# Shaping a Minibinder for a FadR/GntR Family Regulator

The starting design was a 90-residue helical minibinder that rested its second and third helices against a largely helical surface of a FadR/GntR family transcriptional regulator from Roseobacteraceae. All structures and binding outcomes here were predicted by computation, and none came from an assay.

Target sequence: MNGPEIAVVPEHDDDQELMTVLRRIAGTSPRDIMEVRMIVEPKAAAVSAANARPADLVAIRNAHDLAVASMESGTFEAWDGEFHKRIFESTRNDFLTTLHDILNAIRMRENWVEIKRRTFDPEQRIIYCDEHAAIYAAIESRDPARAASEMRRHIRTISRNLF

Starting binder sequence: MTKDELVAAAEELVEEAEEIVEAVKNGESGLEYSEVGLQLFAPILQAQDIFYAALVQDSPEADVDAIQELIFEAFSLFDEFLEYAEENSR

Modelled complex:
């Protein structure tokens, strides 16, 4: 094999390739995040409906109840995030949970926090809590199709409110 | 971990990240850039866990806000490293 012939051997730099991945993760736009959420979260809700254990259901319900209790405080957004986090954990897929944790961390960047502050409307929180209740009811009743459809509706509501 | 320890734990994560970035900039790291990047992203995930722990434990709002600001700082350090690495690649 004359590997050094005219044909250019592609530069192979594993470190540079990994750095590119890290930069893409760090720089993901809010719109791109919501597209990923639309692809992944309805499916995670369906898996939760099929596989959540009793302790998982308690954790999901507690996050929902605390979001309702925090509806008029600065901590609402965090309990809203905890609701979704607990659904992902209940899938029992560590990689899926890790992907969600990365997406959620990016949503803690200052630009995301500012978008939520700028678009804040108290009625949105009421609607989100109603939608979370419907998602939880589907999961608790072990209805994967309904859990997926209710989560999809919820993600659409969030997207309309943010953009 | 108790409520009184959460802000300090998040502060320690940011301090460690600061040291990592400083070591890289001074040529003292010895790690590949991607390894440094992973070491700087881990504190962000850990600070996220601390943030949720503060909520579960009903920490004062000022502590929750402080931890959120520390998460902003951890991202800023991560971004600073990414810029440094891009300027100093090869």
């Amino acid at each position: 094999m004359n590997g050094p012939e005219i044909a250019v051997v592609p530069e192979h730099d594993d470190d540079q390739e990994l750095m590119t991945v890290l930069r893409r993760i760090a720089g993901t736009s809010p719109r791109d995040i919501m597209e990923v959420r639309m692809i992944v979260e309805p499916k995670a809700a369906a898996v939760s409906a099929a596989n959540a254990r009793p302790a998982d259901l308690v954790a999901i319900r507690n996050a929902h109840d605390l979001a309702v209790a925090s509806m008029e405080s600065g901590t609402f957004e965090a309990w809203d995030g905890e609701f979704h986090k607990r659904i992902f954990e209940s899938t029992r897929n560590d990689f899926l949970t890790t992907l969600h944790d990365i997406l959620n961390a990016i949503r803690m960047r200052e630009n995301w926090v500012e978008i939520k502050r700028r678009t804040f409307d108290p009625e949105q929180r009421i609607i989100y809590c109603d939608e979370h209740a419907a998602i939880y009811a589907a999961i608790e009743s072990r209805d994967p199709a309904r859990a997926a459809s209710e989560m999809r509706r919820h993600i659409r509501t969030i997207s309309r409110n943010l953009f | 971990m108790t409520k009184d320890e959460l802000v300090a734990a998040a502060e320690e994560l940011v301090e460690e990240a600061e040291e990592i970035v400083e070591a890289v900039k001074n040529g003292e790291s010895g790690l590949e850039y991607s390894e440094v990047g992973l070491q700087l992203f881990a504190p962000i995930l850990q600070a996220q866990d601390i943030f949720y722990a503060a909520l579960v434990q009903d920490s004062p709002e000022a502590d929750v806000d402080a931890i959120q600001e520390l998460i902003f700082e951890a991202f800023s350090l991560f971004d600073e490293f990414l810029e440094y690495a891009e300027e100093n690649s090869r």

At the start of binder helix 2, Y33 and S34 met target D15, L18 and M19. Farther along, binder Q48 and Y52 hydrogen-bonded to target N104, and binder L55 and V56 leaned on target W79. On helix 3, binder F72, F75 and D79 gathered around target R109, while binder L82 and E86 engaged target R23. This design served as the first lead.

## 1. Mutant at positions 55 and 75

The changes were L to Q at position 55 and F to W at position 75, and predicted binding moved upward.

On helix 3, phenylalanine had touched target A105 and R109. The larger tryptophan also reached target A26 and I106, and hydrogen-bonded to the A105 backbone, which a phenylalanine ring cannot do. On helix 2, glutamine kept target A78 but traded T75 and W79 for a hydrogen bond to the G74 backbone. Tryptophan looked the likelier contributor, although this pair could not establish that. Both changes were carried forward.

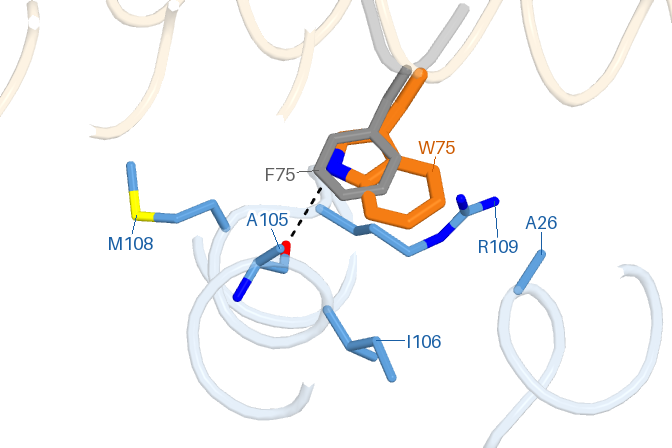
F to W at position 75, with the old side chain gray, the new one orange, and target A26, A105, I106, M108 and R109 blue. Only one of the repeated predictions is pictured each time, with dashes for its possible hydrogen bonds; the discussion ignores those that don't recur across predictions.

## 2. Mutant at positions 55 and 81

With Q to R at position 55 and F to H at position 81 in place, predicted binding fell.

Arginine lay against target G74 and A78 without glutamine's hydrogen bond. On helix 3, the smaller, more polar histidine gave up phenylalanine's contact with target M19, and elsewhere binder F41 lost target I102. Either change could have been responsible, and neither was kept.

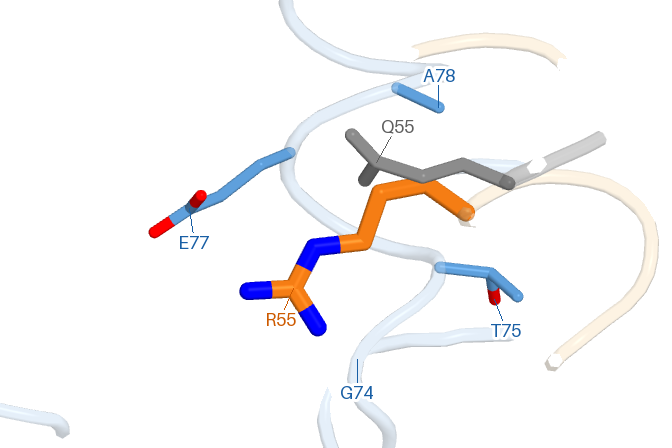
Q to R at position 55, beside target G74, T75, E77 and A78.

## 3. Mutant at position 34

When the binder took on S to N at position 34, its modelled engagement with the target was impaired.

Serine had hydrogen-bonded to target D15 through both backbone and side chain while touching target L18 and M19. Asparagine kept the backbone bond but lost the side-chain bond and the M19 contact. The short hydroxyl probably reached the aspartate at a geometry the longer amide could not match. Serine stayed.

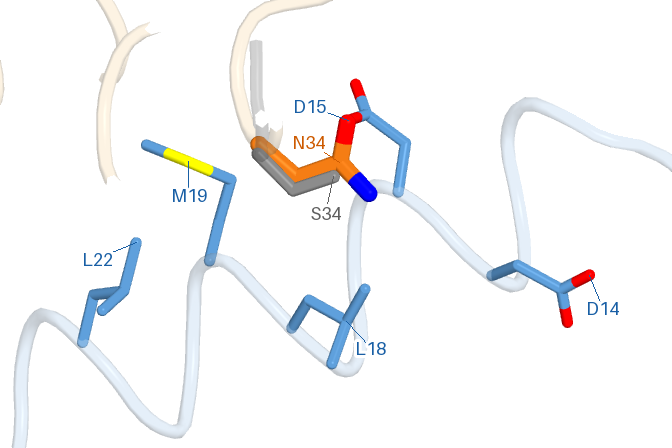
S to N at position 34, near target D15, L18 and M19.

## 4. Mutant at positions 31 and 33

Together, L to E at position 31 and Y to W at position 33 were expected to strengthen the complex.

Position 31, in a binder loop, made no lasting target contact in either form. Tryptophan lay on target M19 as tyrosine had, although the backbone hydrogen bond to target D15 dropped out. Binder E32 newly touched that aspartate. A broader ring may have covered the methionine better, but the contacts did not clearly explain the gain. Both changes entered the current lead.

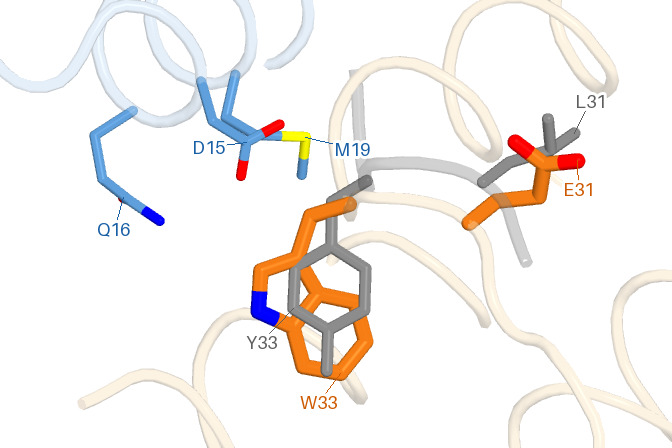
Y to W at position 33 and L to E at position 31, with target D15, Q16 and M19.

## 5. Mutant at position 72

When F to R at position 72 was introduced into the current lead, computed binding weakened.

This helix 3 phenylalanine had rested across target R109, E110 and V113, whereas arginine only grazed target M108, E110 and V113. Some contacts appeared elsewhere, but binder Q48 lost its hydrogen bond to target N104, and binder D49 approached the similarly charged target D101. Packing seemed to matter more here than offering target E110 an opposite charge. The change was dropped.

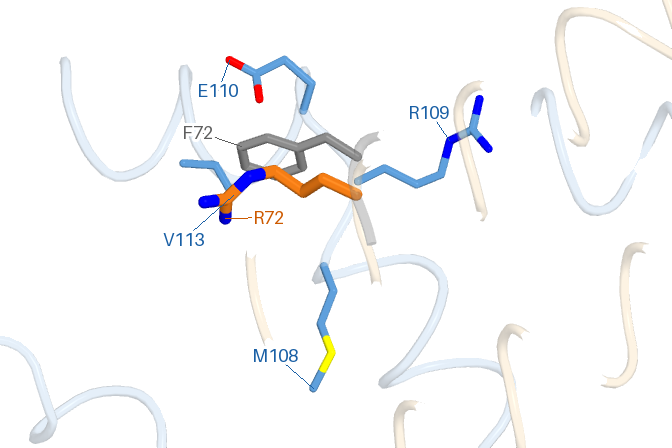
F to R at position 72, facing target M108, R109, E110 and V113.

## 6. Mutant at position 37

The mutant with G to N at position 37 was predicted to bind far less tightly than the current lead.

Glycine, on helix 2, had just brushed target L22. The mutant could not be placed reliably on the target, so its contacts were unknown. Plausibly, the absence of a side chain had allowed a close approach that asparagine obstructed. Glycine was retained.

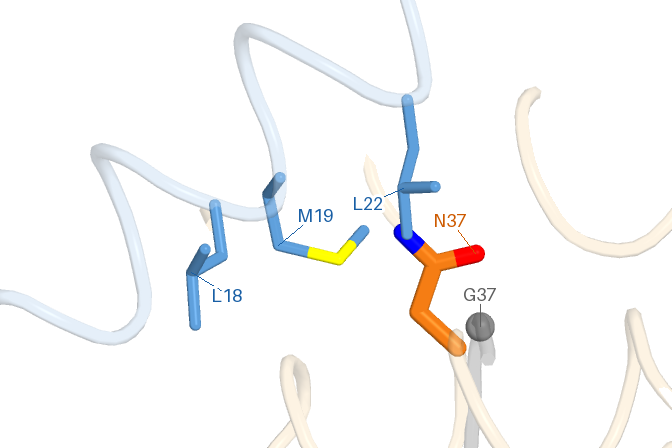
G to N at position 37, overlaid on the earlier design's pose, with target L18, M19 and L22.

## 7. Mutant at positions 56, 61 and 86

The changes were V to Y at position 56, E to F at position 61 and E to W at position 86, and predicted binding showed no clear movement.

On helix 2, tyrosine kept valine's contact with target W79 and added a hydrogen bond to target E82. In the following loop, phenylalanine reached target A69 and S70, where glutamate had only skimmed G74. Tryptophan, however, replaced the salt bridge to target R23 with packing alone. Gains and losses may have cancelled, and the current lead stood.

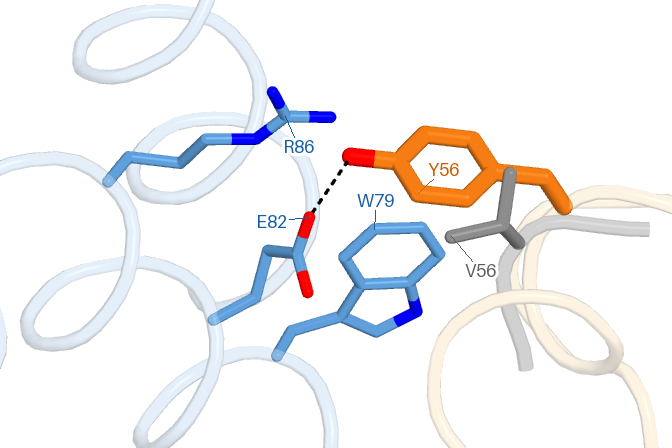
V to Y at position 56, beside target W79, E82 and R86.

## 8. Mutant at positions 82 and 86

With L to Y at position 82 and E to K at position 86 in place, predicted binding fell sharply.

Both positions faced target R23 from late in helix 3. Tyrosine kept that contact and added target M19, but lysine put a positive charge beside the arginine where a salt bridge had been. Packing against target D15 and I25 also diminished. Repulsion was a plausible cause, though tyrosine's bulk could have contributed. Both changes were discarded.

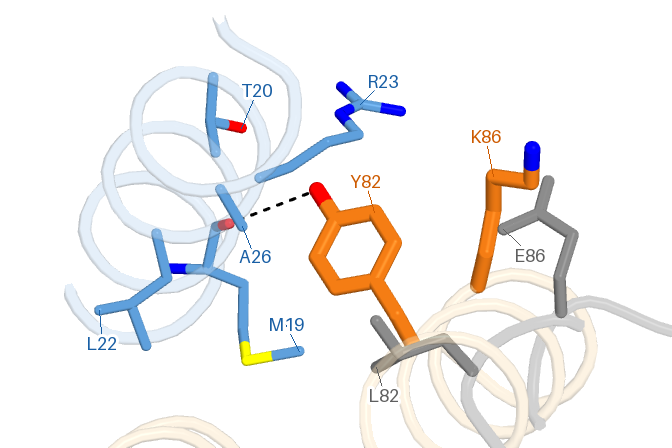
L to Y at position 82 and E to K at position 86, near target M19, L22 and R23.

## 9. Mutant at positions 32, 55 and 72

When the binder took on E to N at position 32, Q to W at position 55 and F to N at position 72, its modelled engagement was impaired.

Binder N32 removed a negative charge from beside target D15, and binder W55 spread from target A78 onto G74, T75 and W79. Binder N72, however, scarcely reached the surface phenylalanine had covered, and binder Q48 and I71 both lost target M108. These losses may have outweighed any benefit. None of the changes was kept.

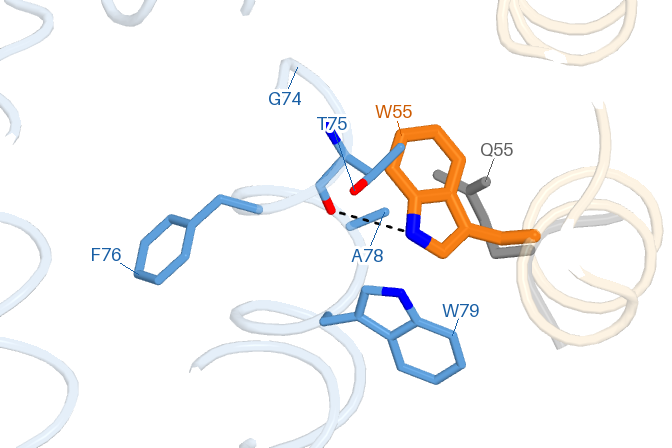
Q to W at position 55, with target G74, T75, A78 and W79.

## 10. Mutant at position 72

On its own, F to L at position 72 was expected to weaken the complex.

Leucine still touched target R109 and E110 but fell short of V113. Being hydrophobic was apparently insufficient at this site, where the reach and flat face of the ring seemed to count. Phenylalanine remained.

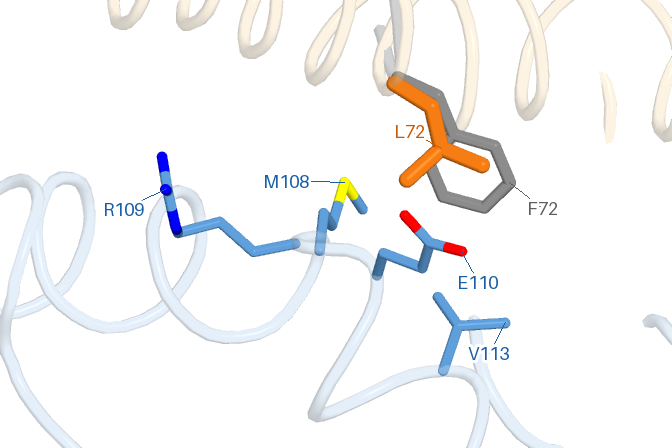
F to L at position 72, beside target M108, R109, E110 and V113.

## 11. Mutant at position 81

When F to Y at position 81 was introduced into the current lead, computed binding was essentially unchanged.

Phenylalanine had rested on target M19, while tyrosine made only glancing contact with it. The position seemed to tolerate the added hydroxyl without profiting from it, and the change was not adopted here.

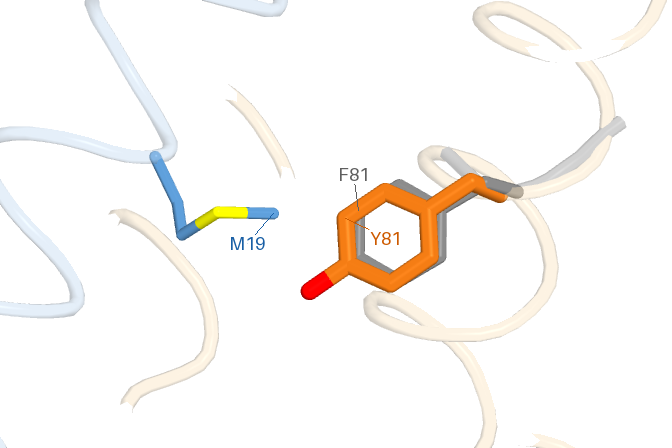
F to Y at position 81, next to target M19.

## 12. Mutant at positions 71, 82 and 85

The mutant with I to L at position 71, L to V at position 82 and A to G at position 85 was predicted to bind far less tightly than the current lead.

Binder I71 had touched target M108, binder L82 had leaned on target R23, and binder A85 had lightly met target M19 and R23. No dependable arrangement of the new complex emerged. Smaller side chains may have thinned the packing, and glycine may have loosened helix 3, but the causes could not be separated. The current lead was retained.

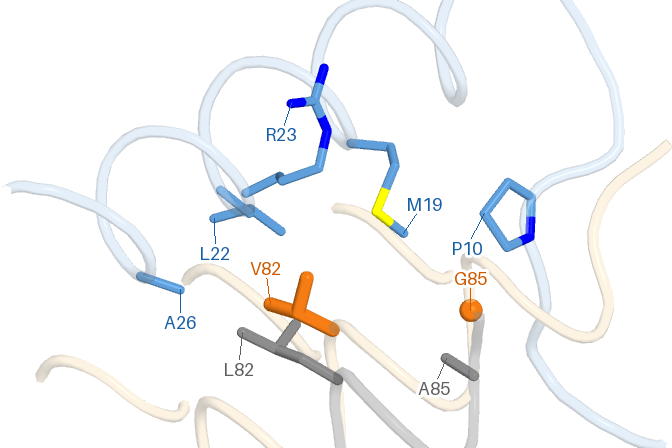
L to V at position 82 and A to G at position 85, near target M19, L22, R23 and A26.

## 13. Mutant at positions 33 and 72

The changes were W to N at position 33 and F to Y at position 72, and predicted binding moved downward.

Asparagine still touched target M19, and tyrosine still covered target R109, E110 and V113, so the contacts offered no explanation. Asparagine may have given the methionine too little nonpolar surface, or tyrosine's hydroxyl may have been poorly accommodated. Neither change was carried forward.

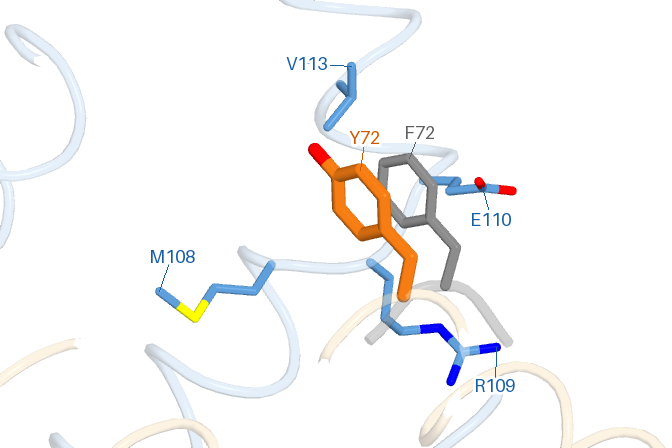
F to Y at position 72, with target M108, R109, E110 and V113.

## 14. Mutant at positions 33 and 81

With W to F at position 33 and F to W at position 81 in place, predicted binding fell steeply.

Both original rings had rested on target M19. Binder F33 now also touched target D15 and L18, while binder W81 moved to target L22. The binder shifted on the target, and its S34 lost the backbone hydrogen bond to target D15. Exchanging the large and small rings perhaps disturbed the fit at this end. Both changes were dropped.

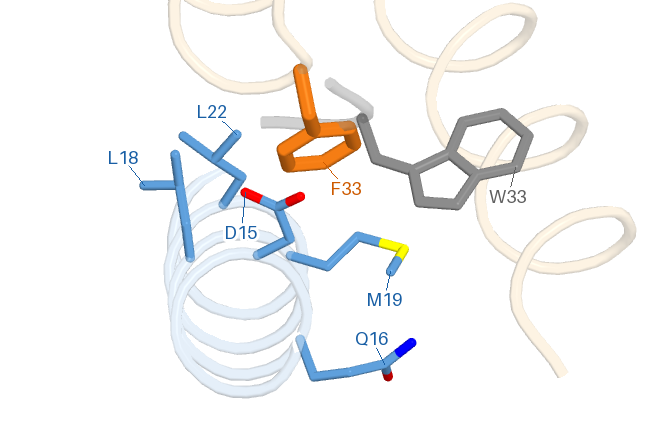
W to F at position 33, near target D15, L18, M19 and L22.

## 15. Mutant at position 59

When the binder took on S to A at position 59, its modelled engagement was preserved.

Neither side chain made persistent target contact from this loop between helices 2 and 3, which probably explained why removing the hydroxyl mattered little. Binder S34 lost its packing against target D15 without evident cost. The current lead kept serine.

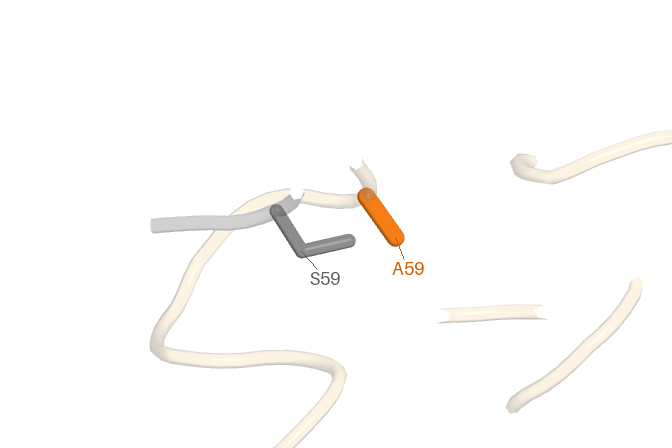
S to A at position 59, with no target residue close enough to be drawn.

## 16. Mutant at position 55

Changing Q to L at position 55, which restored the starting residue, was expected to strengthen the complex.

In the current lead, glutamine had touched only target A78. Leucine added target W79, suggesting that a medium-sized nonpolar side chain suited this patch. The gain came although binder D49 and E61 drew near the acidic target D101 and E72, respectively. The result also implied that binder W75 had driven the first mutant's improvement. Leucine was carried forward.

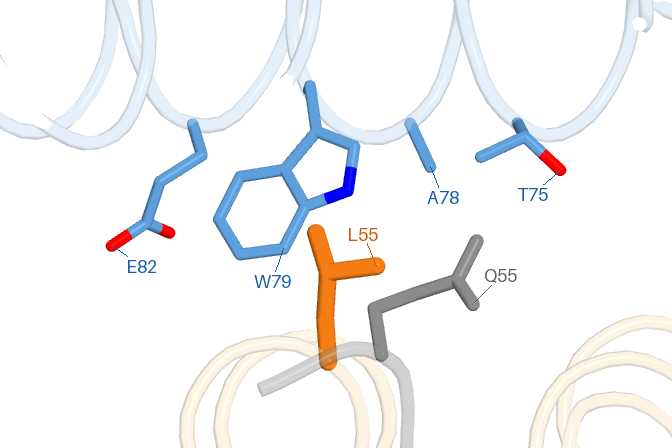
Q to L at position 55, beside target T75, A78, W79 and E82.

## 17. Mutant at positions 32, 43 and 81

When E to S at position 32, P to I at position 43 and F to Y at position 81 were introduced into the current lead, computed binding improved.

In the loop before helix 2, serine replaced a like-charge encounter with target D15 by a hydrogen bond. Position 43 stayed clear of the target, but removing proline may have steadied helix 2. Tyrosine again only grazed target M19, and had been neutral alone. Binder L38 gained contact with target L22, and binder S59 and A62 with target W79. The changes at 32 and 43 were the likelier contributors, though neither was isolated. All three were kept.

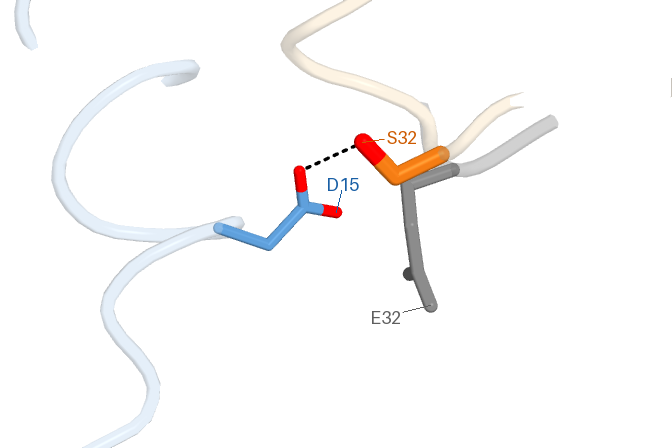
E to S at position 32, next to target D15.

## The final design and what the target wanted

Mutant 17 was the best design overall and was predicted to bind far better than the start. It carried the new binder residues E31, S32, W33, I43, W75 and Y81.

Final binder sequence: MTKDELVAAAEELVEEAEEIVEAVKNGESGESWSEVGLQLFAIILQAQDIFYAALVQDSPEADVDAIQELIFEAWSLFDEYLEYAEENSR

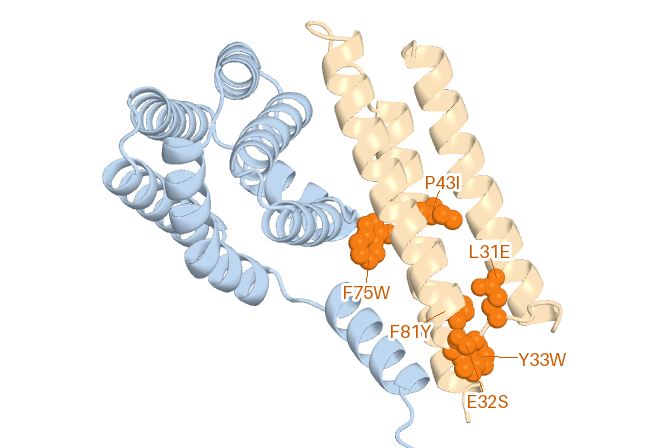
The whole final complex, with the target pale blue, the binder pale orange, and side chains that differ from the start as orange spheres.

The predictions favored nonpolar side chains matched in size to each patch: tryptophan at binder position 75 against target A26, A105, I106 and R109, phenylalanine at 72 reaching target V113, and leucine at 55 against target A78 and W79. Near target D15 and M19 they favored serine at binder position 34 and, on evidence from combined changes only, serine at 32 and tryptophan at 33. Binder Q48 and Y52, bonded to target N104, and binder D79, paired with target R109, also carried the modelled interface but were never varied.

The predictions argued against asparagine in place of binder S34 or G37, and against replacing the ring at 72 with arginine or leucine. Combined changes also cautioned against trimming binder L82 and A85, swapping the rings at 33 and 81, and placing a positive charge at 86 beside target R23, although the salt bridge there was absent from the final model.